# A minibinder for the DUF3303 protein of Geodermatophilus obscurus

The binder covers a largely hydrophobic surface of a DUF3303 domain-containing protein from Geodermatophilus obscurus. A helix there displays phenylalanine, methionine and valine side chains beside an exposed strand, with charged residues around the rim. Each effect described here rests on a computed assessment of a modelled interface, so neither structures nor outcomes are measured.

Target: MEYVALLKFRPSLSPQERDAALMRRASWRYPDGVEVATEYWPLSAEYQVVTAVSADSFAPIMEIVFEWNDVFDISVFPAVSAEEGLRVGPEVFGRLPRMQQPAG

Starting binder: SVSVDGGITIEIEEEENEDDPDEPIYVMRVRFENVTPERLLRRTEEAAYEAAREQGYPIENLDIELLAVGRTEEGQLFEFRLVER

Predicted structure:
Amino acid sequence: MEYVALLKFRPSLSPQERDAALMRRASWRYPDGVEVATEYWPLSAEYQVVTAVSADSFAPIMEIVFEWNDVFDISVFPAVSAEEGLRVGPEVFGRLPRMQQPAG
Amino acid sequence: SVSVDGGITIEIEEEENEDDPDEPIYVMRVRFENVTPERLLRRTEEAAYEAAREQGYPIENLDIELLAVGRTEEGQLFEFRLVER
């Protein structure tokens, strides 16, 4: 399964804590079972990391979130590439992803 | 159902399946505080396996699909769909 992850520094971080996160990222590696398609650090106040990854189980995704939730508010969503989305068509997106739709 | 155990809260809810009303969807929501990643993973899998047993299908046929990770007022949340293959 492919995923998109969006990471935003928690608002409570000091500049020193943000610098420490950069040092930590420099020596950190993705856990086994994750293949990274891309990782960008947007030059934006909204998100500081955007990454697209694939994994065959949720366990390595859960590990990433656990390791970084002290620094970031983290969102992860299953995703398809544009090529796969065009192949399958819009009906796949119309089936029940209730957790990501607003009520009513 | 709701399970609370040592900093891990797990809620499993049956949701309507619009594509197949005879096959309900089960969504598991997992929150955590002050736990190890090994314990979080183990408890998540155990809850999913227990739910599969209660539904009467073999756990080897269970897929635990990650639907989302997000932040709520109550903290970081994992949402899963429990799927019989």

The binder meets this surface with its helix and its third, fourth and fifth strands. Every swap is in the binder, and each mutant is built on and compared with the current lead, initially the starting design.

## The sheet and its neighbouring loops

I25M/L41T/R71Q/Q76Y comes out far behind in the prediction. No reliable binding arrangement emerges, so only the old contacts are known. Leu41 in the binder helix touched target Phe58, Ala59 and Met62. In the sheet, Arg71 formed a salt bridge with target Asp73, Gln76 hydrogen-bonded to the backbone of target Ile74, and Ile25 had no stable contact. The damage cannot be assigned to one swap.

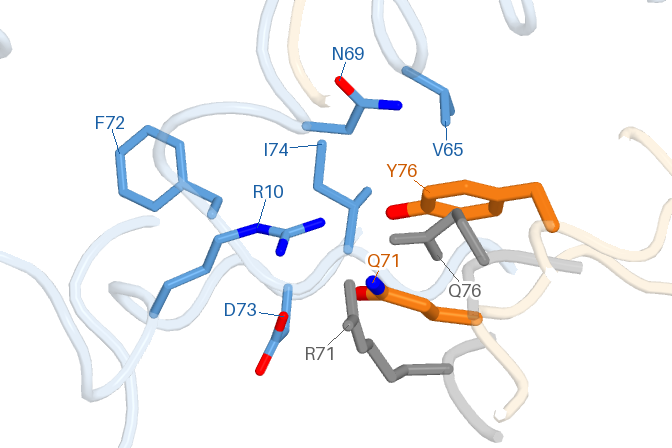
R71Q and Q76Y near target Arg10, Val65, Asp73 and Ile74, with old side chains gray, new ones orange and target residues blue. Throughout, dashed lines are the polar contacts of just the one model drawn; the text goes by what most predictions agree on, which may be fewer bonds.

E16Y is predicted to be tolerated, with no real change in rank. Neither side chain at this loop position keeps contact with the target, and the swap is not kept.

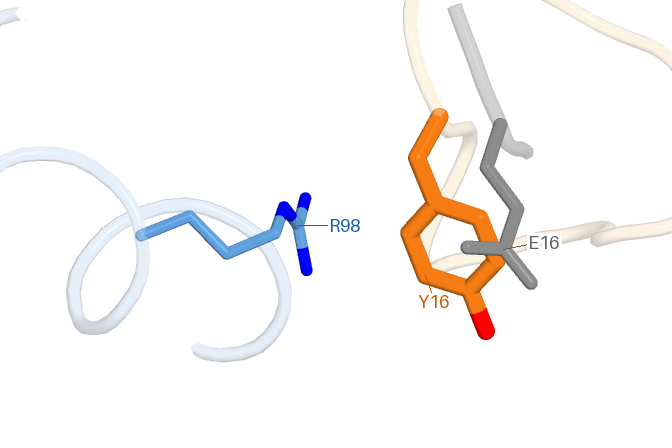
E16Y with target Arg98.

V35S/P37I/L41T/F78W ranks lower. The binder shifts: loop residue 35 loses its faint touch on target Phe66, and helix residue 37 moves from that ring to target Asn69. The smaller, polar Thr41 gives up leucine's contacts and only grazes target Phe66. Trp78, on the fifth strand, adds that ring to its contacts with target Met62 and Val65, but the combination still trails.

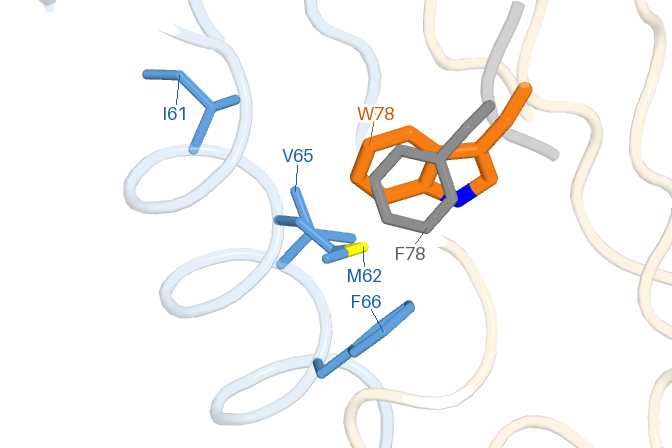
F78W with target Ile61, Met62, Val65 and Phe66.

## Around target Phe58 and Met62

T44A is predicted to be severely damaging. Thr44 in the binder helix rests against target Phe58 and Met62, and with alanine the model finds no convincing placement. A lone methyl group probably fills too little of this space.

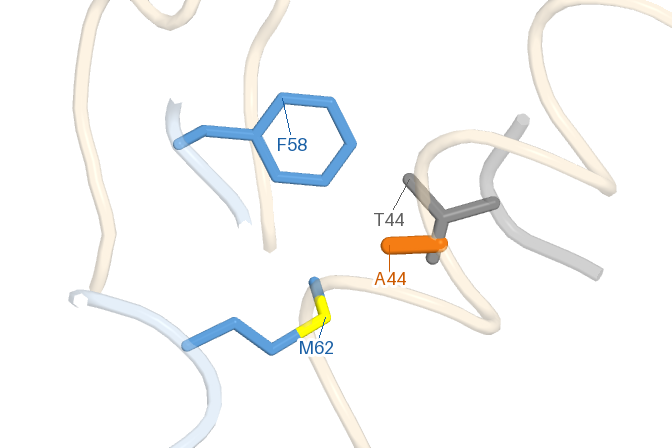
T44A laid onto the earlier design's pose, with target Phe58 and Met62.

F80L comes out behind in the prediction. On the fifth strand, Phe80 spans target Phe58 and Met62, whereas leucine reaches only Phe58. The broader ring seems better suited to covering both.

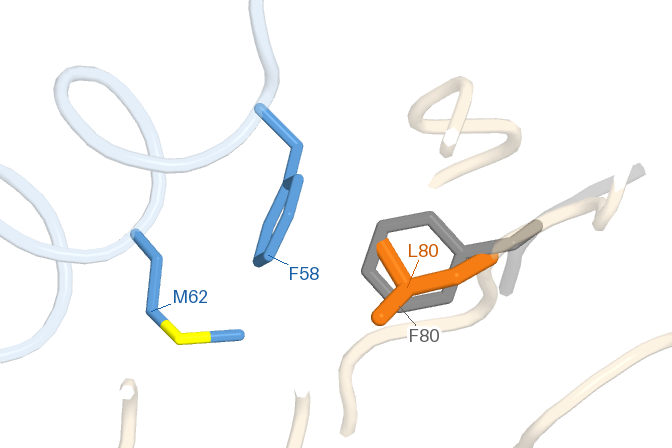
F80L with target Phe58 and Met62.

E45L ranks far lower. Glu45 in the binder helix lies against target Phe58, and the mutant has no dependable docked structure. Leucine might seem a natural partner for that ring, but glutamate can offer its methylene groups while leaving a charged tip in water.

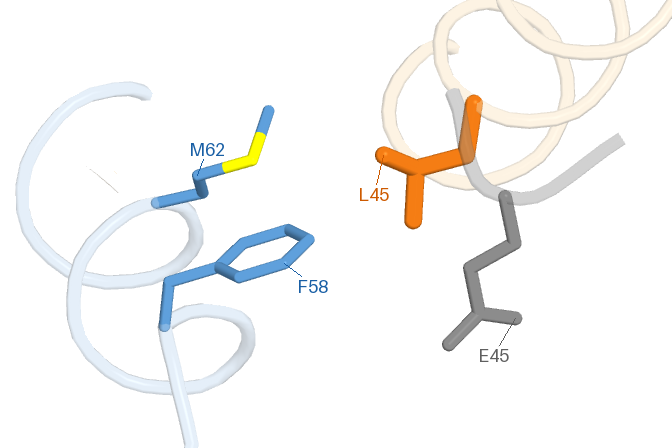
E45L with target Phe58 and Met62.

F32Y/L41M/A51Y/G75E comes out far ahead in the prediction and becomes the current lead, with all four swaps carried forward. On the third strand, Tyr32 keeps the contact with target Phe66 and adds a hydrogen bond to target Asn69, which phenylalanine's side chain cannot make. In the helix, flexible Met41 lies along target Ala59 and Glu63, leaving Phe58 and Met62. Binder Val30 and Leu40 also join the cluster around target Phe66, while Tyr51 and Glu75 make no lasting contact. Better enclosure of that ring may explain the gain, though no swap is tested alone.

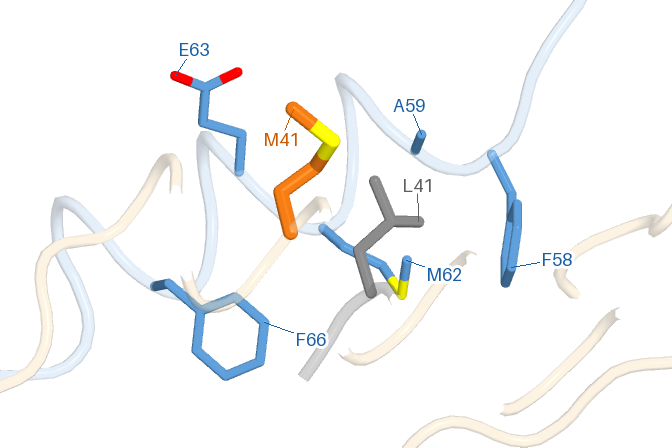
L41M with target Phe58, Ala59, Met62, Glu63 and Phe66.

## Helix against helix

With T44P, the design ranks far lower. Thr44 now sits against target Met62 and Phe66, and proline leaves the complex without a trustworthy pose. Lacking a backbone amide hydrogen, proline probably distorts the binder helix here.

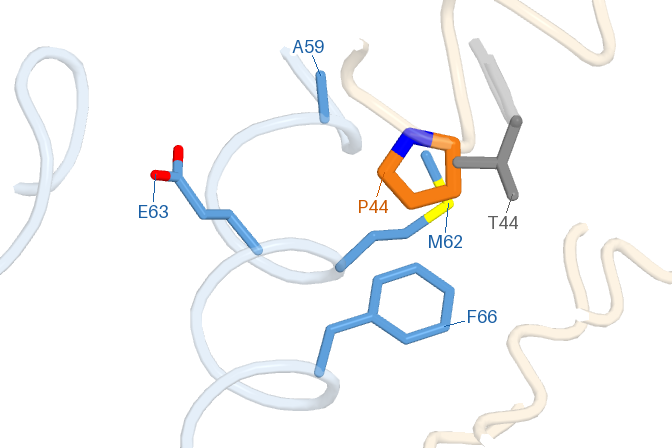
T44P laid onto the earlier design's pose, with target Ala59, Met62, Glu63 and Phe66.

E45Y is predicted to be damaging. Glutamate touches target Phe58 and Ala59, while tyrosine settles against Ala59 and Met62. As with leucine, a more hydrophobic side chain does not help, perhaps because glutamate's shape or charge suits this edge.

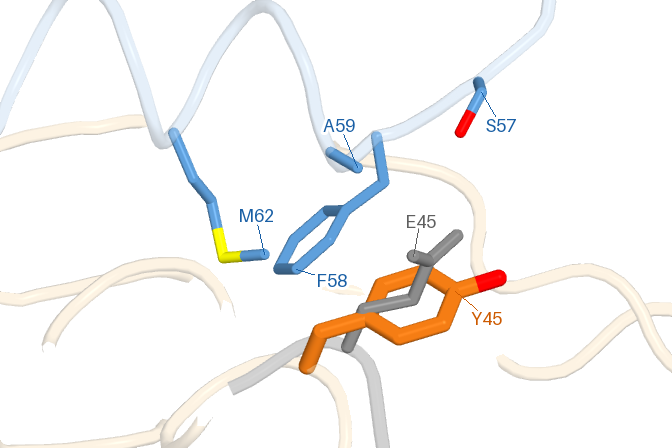
E45Y with target Ser57, Phe58, Ala59 and Met62.

L40F falls far behind in the prediction. Leu40 in the binder helix nestles against target Phe66, and no credible complex is found with phenylalanine. A rigid ring may be too bulky for a spot already shared by several binder side chains.

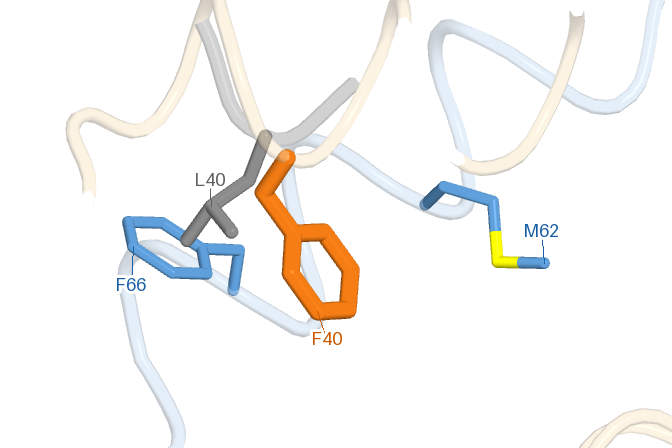
L40F with target Met62 and Phe66.

## The periphery and the central contacts

E15D is predicted to be highly damaging. This second-strand position has no steady contact before or after. Elsewhere, binder Val30 leaves target Phe66 and binder Thr44 leaves target Met62, while other contacts form. Aspartate's poor fit to strands could contribute, but the contacts do not explain so large a drop.

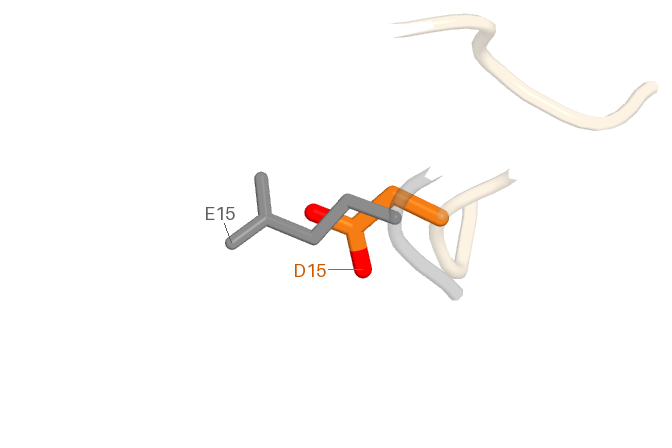
E15D, with the old binder laid onto the new pose and no target residue close enough to draw.

T44V ranks lower. Valine has nearly threonine's shape, yet it touches target Phe58 and Phe66 in place of Met62 and Phe66. Binder Glu45 also loses target Ala59. Threonine's hydroxyl may help set the position of the helix, although no hydrogen bond from it to the target is seen.

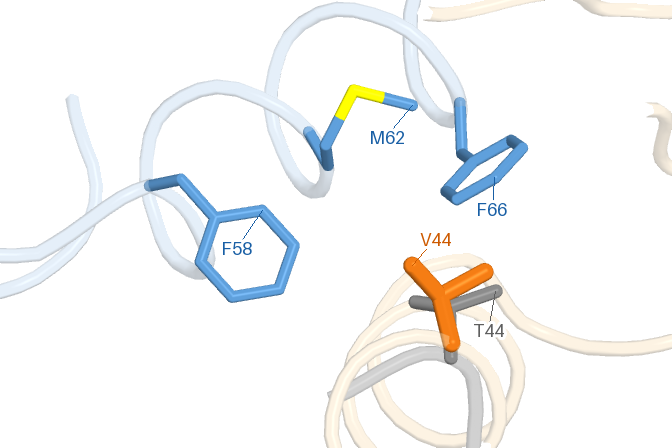
T44V with target Phe58, Met62 and Phe66.

E15N/I64D/L67Q/E79K is predicted to be tolerated, ranking about level, and is not kept. The binder shifts, and on its fourth strand residue 64 trades target Phe58 for Met1, while Gln67 sits more firmly against target Phe77 and Pro78. Asn15 and Lys79 have no stable contacts. This end of the interface seems able to accommodate polar residues by rearranging.

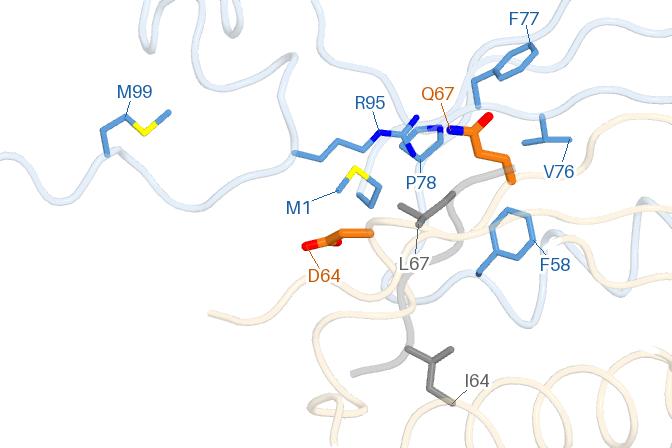
L67Q and I64D near target Met1, Phe58, Phe77 and Pro78.

E45R comes out behind in the prediction. Arginine only brushes target Phe58 and Ala59, against which glutamate rests. A long, charged side chain is evidently not enough, and all three replacements at this helix position trail glutamate.

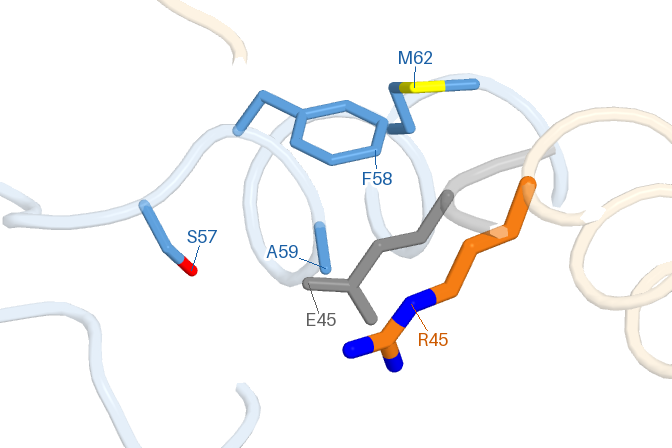
E45R with target Ser57, Phe58, Ala59 and Met62.

E15R/D19A/I64V/A68G leaves the ranking essentially unchanged, and the current lead stays. Val64 preserves the contact with target Phe58, and Gly68 skims target Val76 as alanine did. In a binder loop, Ala19 moves closer to target Arg98. Arg15 remains away from the target, so in these combinations position 15 does not require a negative charge.

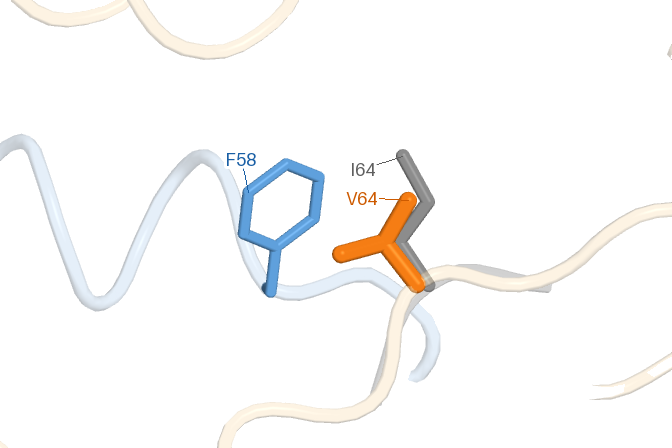
I64V with target Phe58.

## The charged rim and the helix face

E79Y is predicted to be advantageous and is carried forward in a new current lead. On the fifth strand, glutamate grazed target Met99, and tyrosine has no steady contact at all. The gains lie elsewhere: binder Asp19 forms a salt bridge with target Arg98, and binder Arg71 forms one with target Asp73 while touching target Arg10. The benefit appears indirect, possibly through tyrosine's good fit to strands.

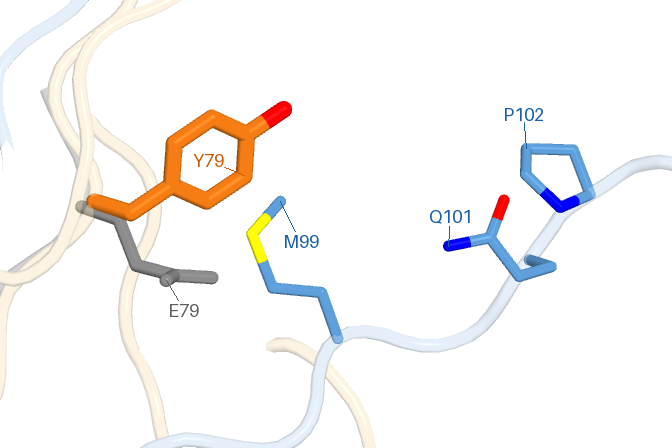
E79Y with target Met99, Gln101 and Pro102.

P37E ranks far lower. Pro37, at the start of the binder helix, lies against target Phe66 and Glu67. Glutamate loses the ring and brings a negative charge close to target Glu63 and Glu67, making repulsion a likely contributor.

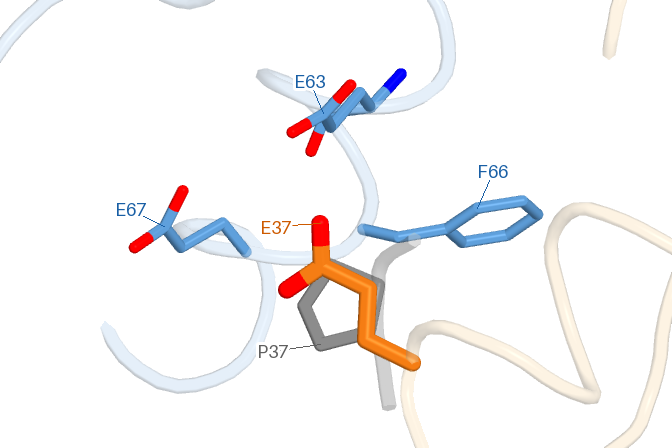
P37E with target Glu63, Phe66 and Glu67.

T44V, now on the lead containing Tyr79, comes out far behind in the prediction. Valine retains target Phe66 but again loses Met62. Binder Glu45 and Ala48 also lose target Ala59 and Phe58 respectively, suggesting that this small change unsettles the seating of the helix.

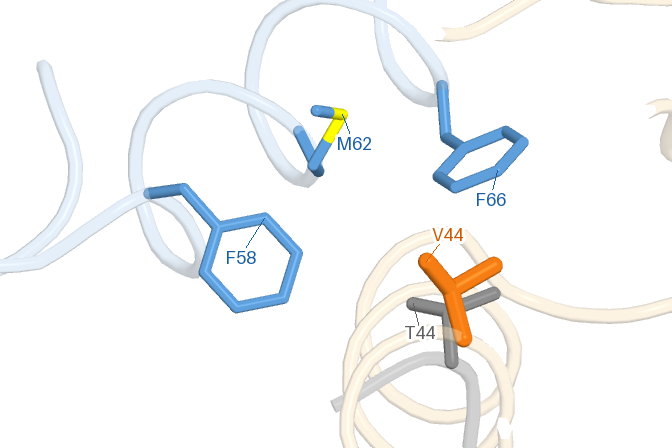
T44V with target Phe58, Met62 and Phe66.

## What the target wants from a binder

The best design carries F32Y/L41M/A51Y/G75E/E79Y. It ranks far higher than the start, with a confidently predicted interface.

Final binder: SVSVDGGITIEIEEEENEDDPDEPIYVMRVRYENVTPERLMRRTEEAAYEYAREQGYPIENLDIELLAVGRTEEEQLFYFRLVER

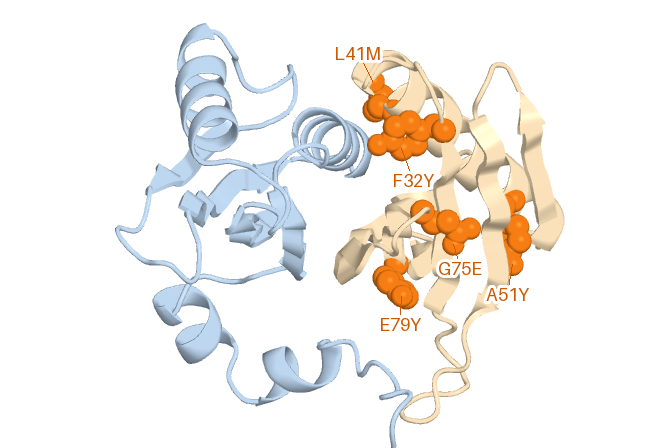
The final complex, with the target pale blue, the binder pale orange and side chains that differ from the start as orange spheres.

The predictions favor close, well-sized packing along the target helix. Target Phe66 is surrounded by binder Val30, Tyr32, Pro37, Leu40, Thr44, Gln76 and Phe78, with Thr44 and Phe78 also covering target Met62. Binder Ala48 and Ile64 meet target Phe58, while binder Leu66 and Val69 provide aliphatic contacts with target Val76.

On the binder helix, the preferred residues are proline at 37, leucine at 40, threonine at 44 and glutamate at 45, and phenylalanine outranks leucine at strand position 80. Tyr32 and Met41 belong to the best combination, though their separate contributions are unknown. Tyr79 helps without steadily touching the target.

At the rim, the favored model pairs binder Tyr32 and Gln76 with target Asn69 through hydrogen bonds. Its salt bridges join binder Arg71 to target Asp73 and binder Asp19 to target Arg98. Binder positions 16, 64, 67 and 68 appear more permissive, the last three judged only in combinations.

The predictions argue against a negative charge facing target Glu63 and Glu67, a ring at binder position 40, aspartate at 15, and any of the tested replacements for Thr44 or Glu45. Even on this hydrophobic surface, adding hydrophobicity is no dependable route to better predicted binding.